Researcher: The surface this nanobody covers is a patch of helices and neighbouring loops on a putative endoribonuclease L-PSP from Bacillota.

The target sequence is: MKKIIHTDKAPAAIGPYSQGVLCSGNFLYVSGQLPIAPETGEFTGEDIISQTHQSLKNIQAILEQAGMGLENVVSTTIYLSDIAHFQQMNEVYATYFKENCPARAAFQVAALPKNALVEIQAVACQ

The starting binder is: EVQLVESGGGVVQPGGSLRLSCAASGFTISEYAMYWYRQAAGIERELIASILPSGITDYVKSVKGRFTISRDNSENTMYLQMNSLRAEDTGLYYCATIMIDPETDKVLRHWGQGTLVTVSS

Here is the predicted structure of the unmutated complex.
Amino acid sequence: MKKIIHTDKAPAAIGPYSQGVLCSGNFLYVSGQLPIAPETGEFTGEDIISQTHQSLKNIQAILEQAGMGLENVVSTTIYLSDIAHFQQMNEVYATYFKENCPARAAFQVAALPKNALVEIQAVACQ
Amino acid sequence: EVQLVESGGGVVQPGGSLRLSCAASGFTISEYAMYWYRQAAGIERELIASILPSGITDYVKSVKGRFTISRDNSENTMYLQMNSLRAEDTGLYYCATIMIDPETDKVLRHWGQGTLVTVSS
């Protein structure tokens, strides 16, 4: 069960995320995905657009192995090497999460493994 | 086959209003996040407004409260209502969307040709 929670008593969502997601069932915890292509072991590109796309593709592949899809994601956490990348990350993210979006946090960290620009962690429920 | 065609630009006095249109073809506008960008002379294009498939909108600080993004799904057209125009709003206005190319598995941004807005002081 996945239910989107909305209230006017908290700041409205201004992007592809929900204020809250209430859920029950079987939980899949997806480890943070670096933007590494599984077939090469390398980044698919050096820019935030390519890297965000690859990290989300990796999440999607893990979801599919568990019999889930992006519609089952209830929470994402986005780690950025530089907050200046947020807008472009968000544009790519919105091609993946269009409706009933996960709860989300995004923030800058001091460094990411392998000097990645982005890492994305997800929780899904079915 | 994805095409975006902007229209509605023109010359307007400070404090005036314009409504821009972005006619889309080759895809269903309500299934994608849609964006307005503007480009002043000598500056990179900047995102100024967005509308998500859900209908959620967002704006950069410089236009918030003055500009309104909207769409008409039956006409497959996005709009930008621009009120209280200022000299710094002068520039080329582009609509855009972002998609994953199924042949190359690469993220591509699709642009219109741009429509010129001139706010004469």

Numbering runs sequentially along each chain, without an antibody scheme. How do the two meet?

Modeller: Every structure and outcome here is a computed prediction, plausible but unconfirmed by measurement. The binder's CDR2 lies against the target's A13 to P16 loop and K98, while CDR3 covers helices bearing the target's H53, K57 and E91. Each candidate is compared with the baseline, the best design so far.

Researcher: What do the binder mutations D58M in CDR2 and V107N in CDR3 do?

Modeller: That candidate ranks far lower, with no reliable binding pose. D58 originally rests on the target's I14, and V107 on its I49 and H53. A polar amide may suit the latter spot poorly, but either mutation could be responsible.

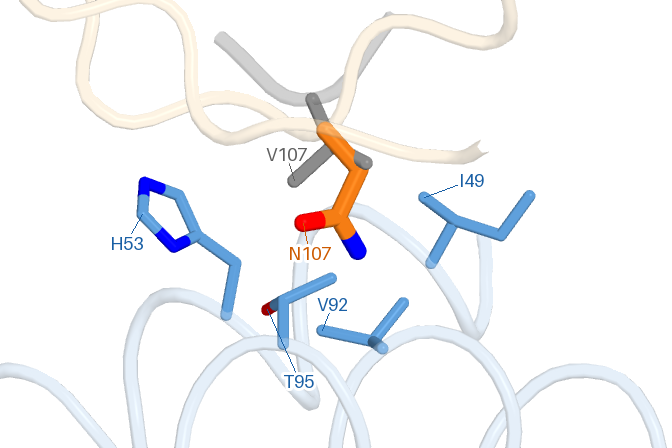
V107N overlaid on the baseline pose near I49, H53, V92 and T95, with the old side chain gray, the new one orange and target residues blue. Only one of the repeated predictions is pictured each time, with dashes for its possible hydrogen bonds; the discussion ignores those that don't recur across predictions.

Researcher: What about P53V and I56S, both in CDR2?

Modeller: The pair is predicted to bind better and enters the baseline. Valine keeps proline's contact with target K98 and also reaches E99. Serine only grazes the target's A13 to G15, where isoleucine lay against A13 and I14. The added contact may help, though the two effects can't be separated.

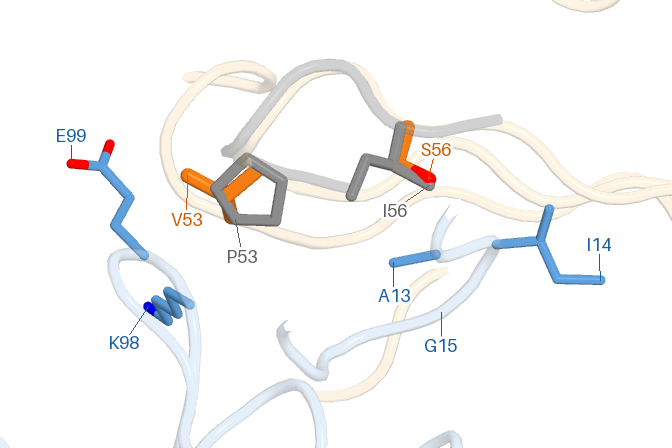
I56S and P53V with target A13, I14, G15, K98 and E99.

Researcher: And V107F with R109K, in CDR3?

Modeller: Predicted binding is far weaker, and the pose is uncertain. Phenylalanine may be too bulky for valine's place against target I49 and H53. Lysine stays positive but may not reproduce arginine's salt bridge to target E91.

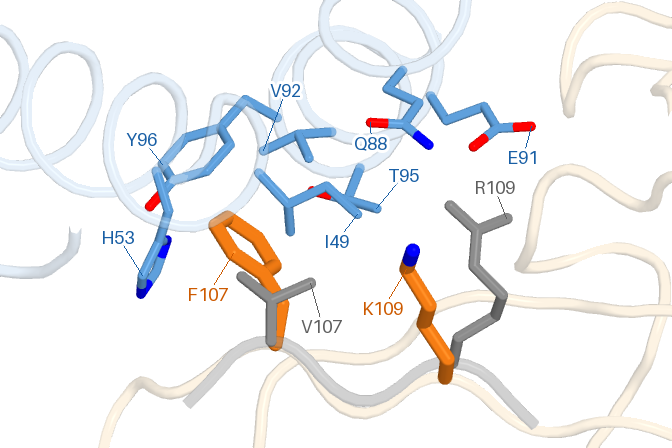
V107F and R109K overlaid on the baseline pose, with target I49, H53, Q88, E91, V92, T95 and Y96.

Researcher: How does R109W fare alone?

Modeller: It ranks far lower, and the binder can't be placed with confidence. Tryptophan is large and uncharged, so it can't form the salt bridge to target E91. That suggests arginine's charge and shape matter here.

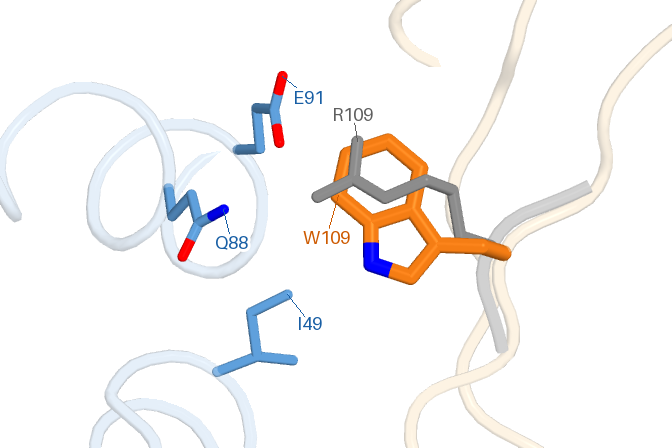
R109W overlaid on the baseline pose, with target I49, Q88 and E91.

Researcher: What happens with D105E in CDR3?

Modeller: This candidate is predicted to bind far worse. Glutamate keeps the backbone hydrogen bond to target H53 and the salt bridge to K57, but loses aspartate's side-chain hydrogen bond to H53 and its close fit against K57. With the charge unchanged, the extra methylene probably misplaces the carboxylate.

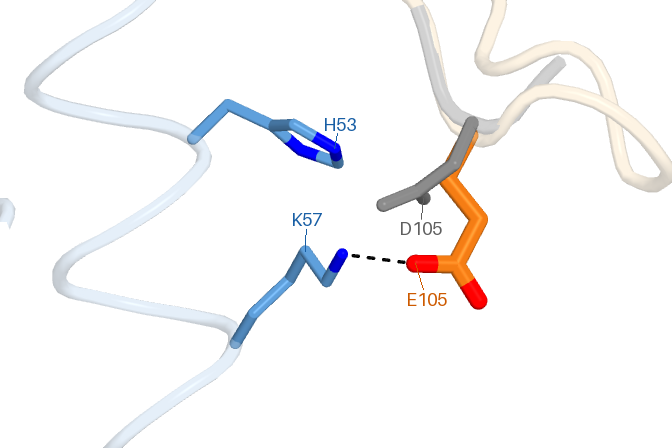
D105E with target H53 and K57.

Researcher: How about Y32N in CDR1 with L52Y in CDR2?

Modeller: Predicted binding is stronger, so both join the baseline. Position 32 merely brushes target K98 before and after. Y52 keeps leucine's contacts with target G15 and P16, extends to A94 and hydrogen-bonds to N90. A ring tipped with a hydroxyl can serve both purposes, which plausibly explains the gain, although Y32N may contribute.

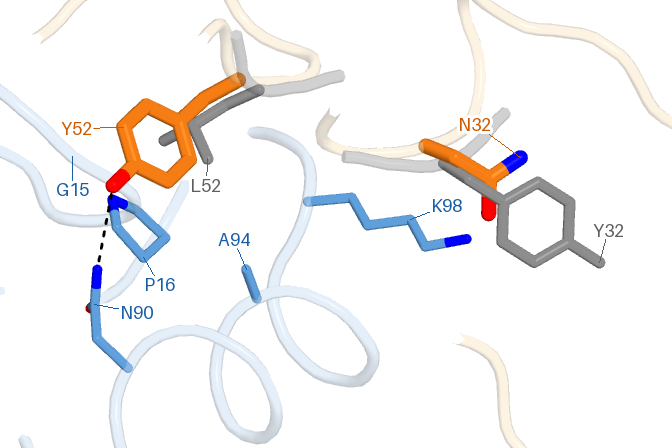
L52Y and Y32N with target G15, P16, N90, A94 and K98.

Researcher: And Y52D with D58L, in CDR2?

Modeller: Together they rank far lower, without a dependable pose. Aspartate removes the ring lying on target G15, P16 and A94, along with the hydroxyl that reaches N90. D58 only skims target I14 in this baseline, so I suspect position 52, without ruling out D58L.

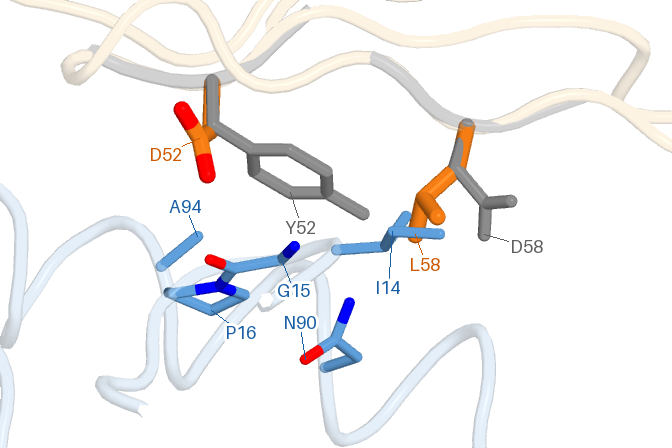
Y52D and D58L overlaid on the baseline pose, with target I14, G15, P16, N90 and A94.

Researcher: What do N32W and D105W give?

Modeller: Much weaker predicted binding, and no trustworthy pose. N32 has little contact with target K98 to lose, whereas tryptophan at 105 removes the carboxylate that engages target H53 and K57. That is the likelier cause, though bulk at either position could hurt.

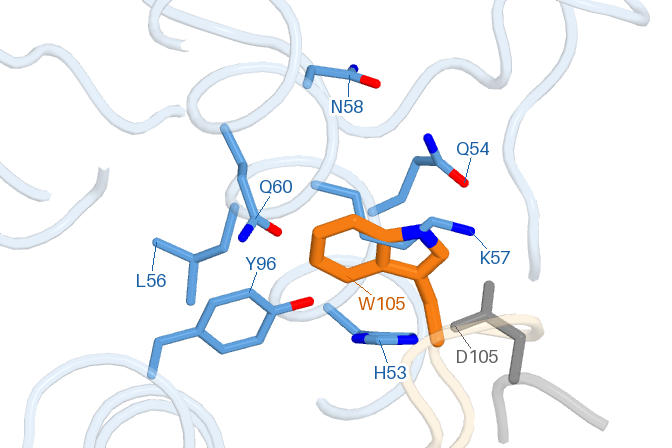
D105W overlaid on the baseline pose, with target H53, Q54, L56, K57, N58, Q60 and Y96.

Researcher: What about N32Q with V53Y?

Modeller: The candidate ranks lower. Glutamine remains at the edge of target K98, and tyrosine meets K98 and E99 as valine does. Elsewhere, binder V107 loses a contact with target V92, but the mutated residues' own contacts don't explain the drop.

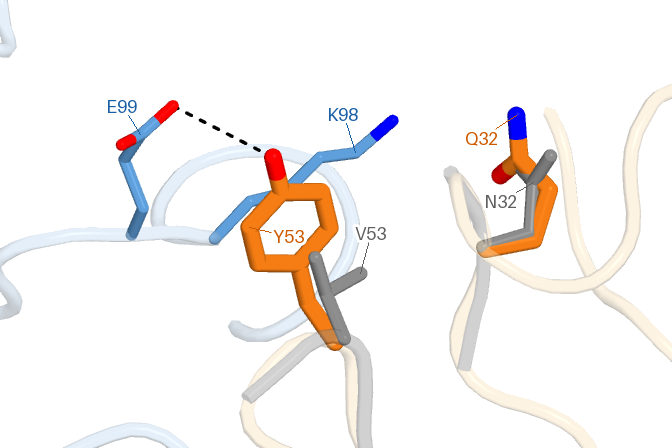
V53Y and N32Q with target K98 and E99.

Researcher: And S54N, in CDR2?

Modeller: It ranks higher and becomes the baseline. Serine hardly reaches target K98. Asparagine hydrogen-bonds to the backbone of target G15, while its own backbone bonds to that of K98, so it appears to bridge two target loops. Binder S56 also settles against target I14, while V107 loses contact with target V92. That loss evidently needn't lower a candidate's rank.

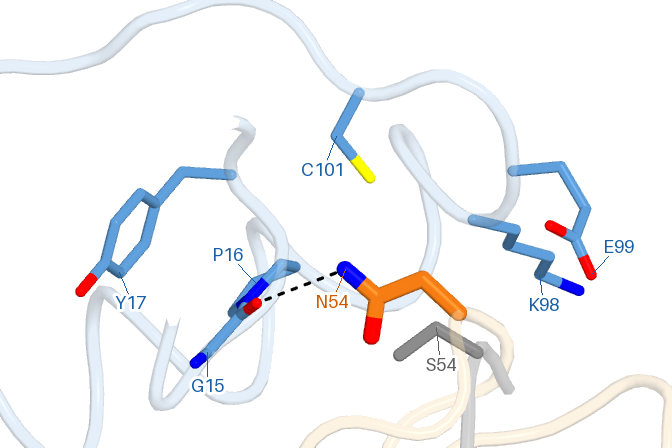
S54N with target G15, P16, Y17, K98, E99 and C101.

Researcher: How do I98N and D105N fare in CDR3?

Modeller: Predicted binding is far weaker. I98 sits against target E91 and T95, which asparagine scarcely reaches. N105 keeps the backbone bond to target H53 and still leans on K57, but loses the salt bridge and the side-chain hydrogen bond. Losses at both positions may contribute.

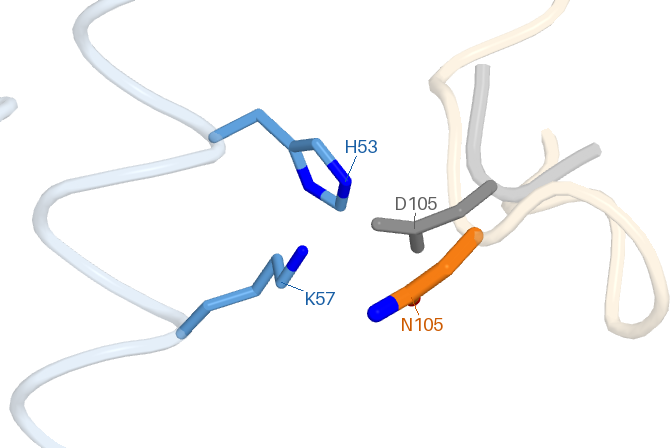
D105N with target H53 and K57.

Researcher: What about N54D with I100K in CDR3?

Modeller: They are predicted to bind far worse. D54 loses the bonds to target G15 and K98, perhaps because a carboxylate can't donate a hydrogen bond as an amide can. K100 keeps isoleucine's contact with target H53 but not Y96. Binder S56 also slips off target I14 and D105 loses a hydrogen bond to target H53, although V107 regains target V92. Neither mutation can be blamed alone.

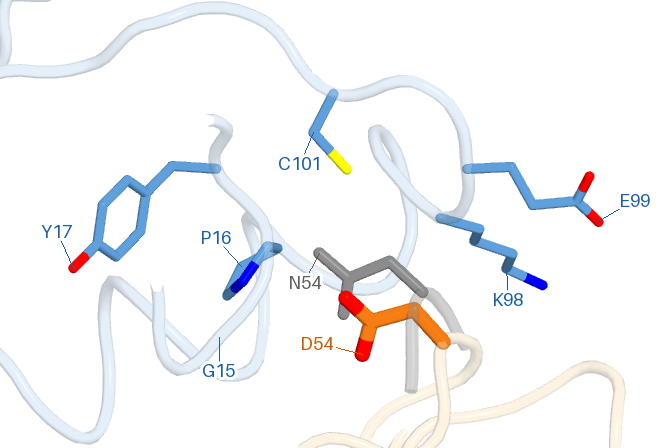
N54D with target G15, P16, Y17, K98, E99 and C101.

Researcher: And I100V by itself?

Modeller: It ranks about the same, so the baseline keeps isoleucine. The shorter valine holds on to target H53 and gives up Y96, suggesting that the Y96 contact is dispensable.

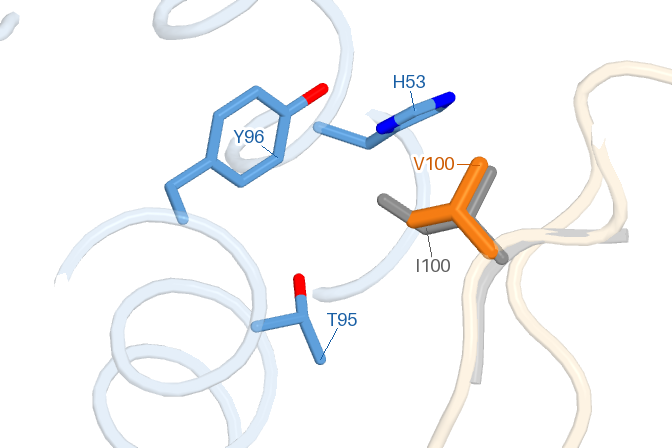
I100V with target H53, T95 and Y96.

Researcher: What happens with Y35H in CDR1 plus D105Y?

Modeller: This pair ranks far lower. The smaller histidine largely loses Y35's contact with target E91. Y105 retains only the backbone bond to target H53, with no charge to pair with K57. Either loss could matter.

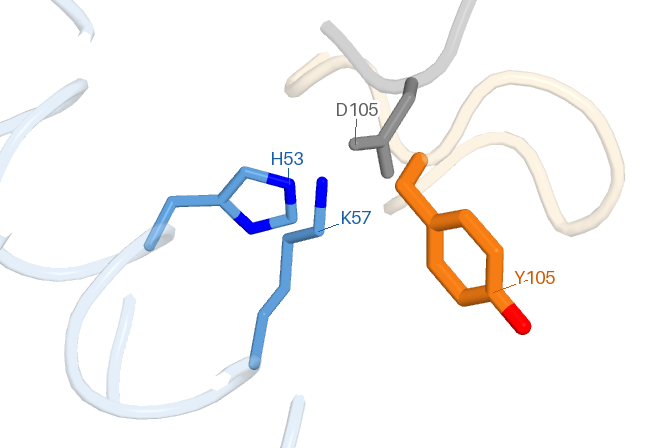
D105Y with target H53 and K57.

Researcher: How about S56G with I98L?

Modeller: Predicted binding is essentially unchanged, and the baseline stays. Glycine gives up serine's contact with target I14 and its hydrogen bond to the G15 backbone, just grazing A13. Leucine keeps target E91 and trades T95 for V92, which binder V107 also regains. Both positions may be tolerant, or the effects may cancel.

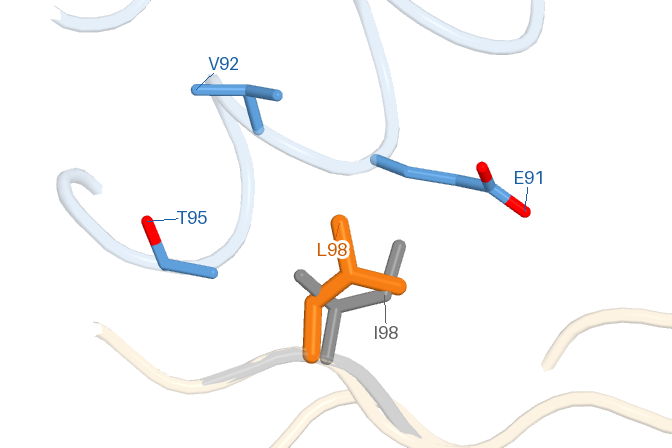
I98L with target E91, V92 and T95.

Researcher: Which design is best overall?

Modeller: The one carrying Y32N, L52Y, P53V, S54N and I56S. It ranks far higher than the start, and its interface is predicted with confidence.

Its sequence is: EVQLVESGGGVVQPGGSLRLSCAASGFTISENAMYWYRQAAGIERELIASIYVNGSTDYVKSVKGRFTISRDNSENTMYLQMNSLRAEDTGLYYCATIMIDPETDKVLRHWGQGTLVTVSS

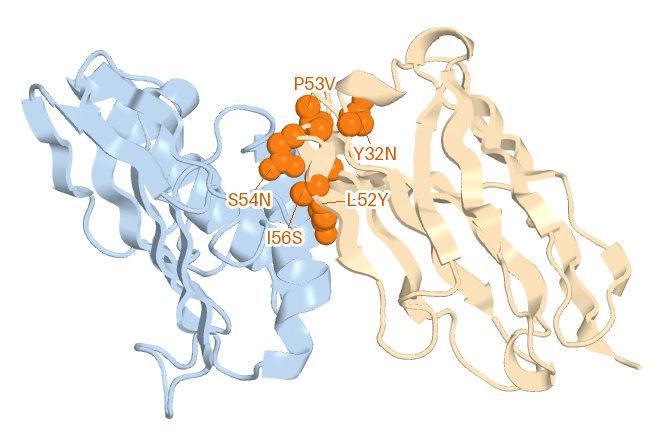
The whole final complex, with the target pale blue, the binder pale orange and side chains that differ from the start as orange spheres.

Researcher: What does this target want from a binder?

Modeller: Over the helices, the predictions favor precisely placed charges: a short acid, D105, for target H53 and K57, and R109 for target E91. Binder Y35 and framework Y37 also engage E91, and framework L47 rests on target Q87. Aliphatic side chains suit binder positions 98, 100 and 107, with some apparent latitude at 98 and 100.

Over the loops, they favor an amide at binder position 54 to bond with the target's backbone. Tyrosine at 52, valine at 53 and a small residue at 56 also look suitable, though that evidence comes from paired mutations.

They disfavor lengthening D105 or putting tryptophan at 109. Paired mutations also caution against removing the charge at 105, placing acids at 52 or 54, introducing polar residues at the aliphatic positions, or adding bulk at 107.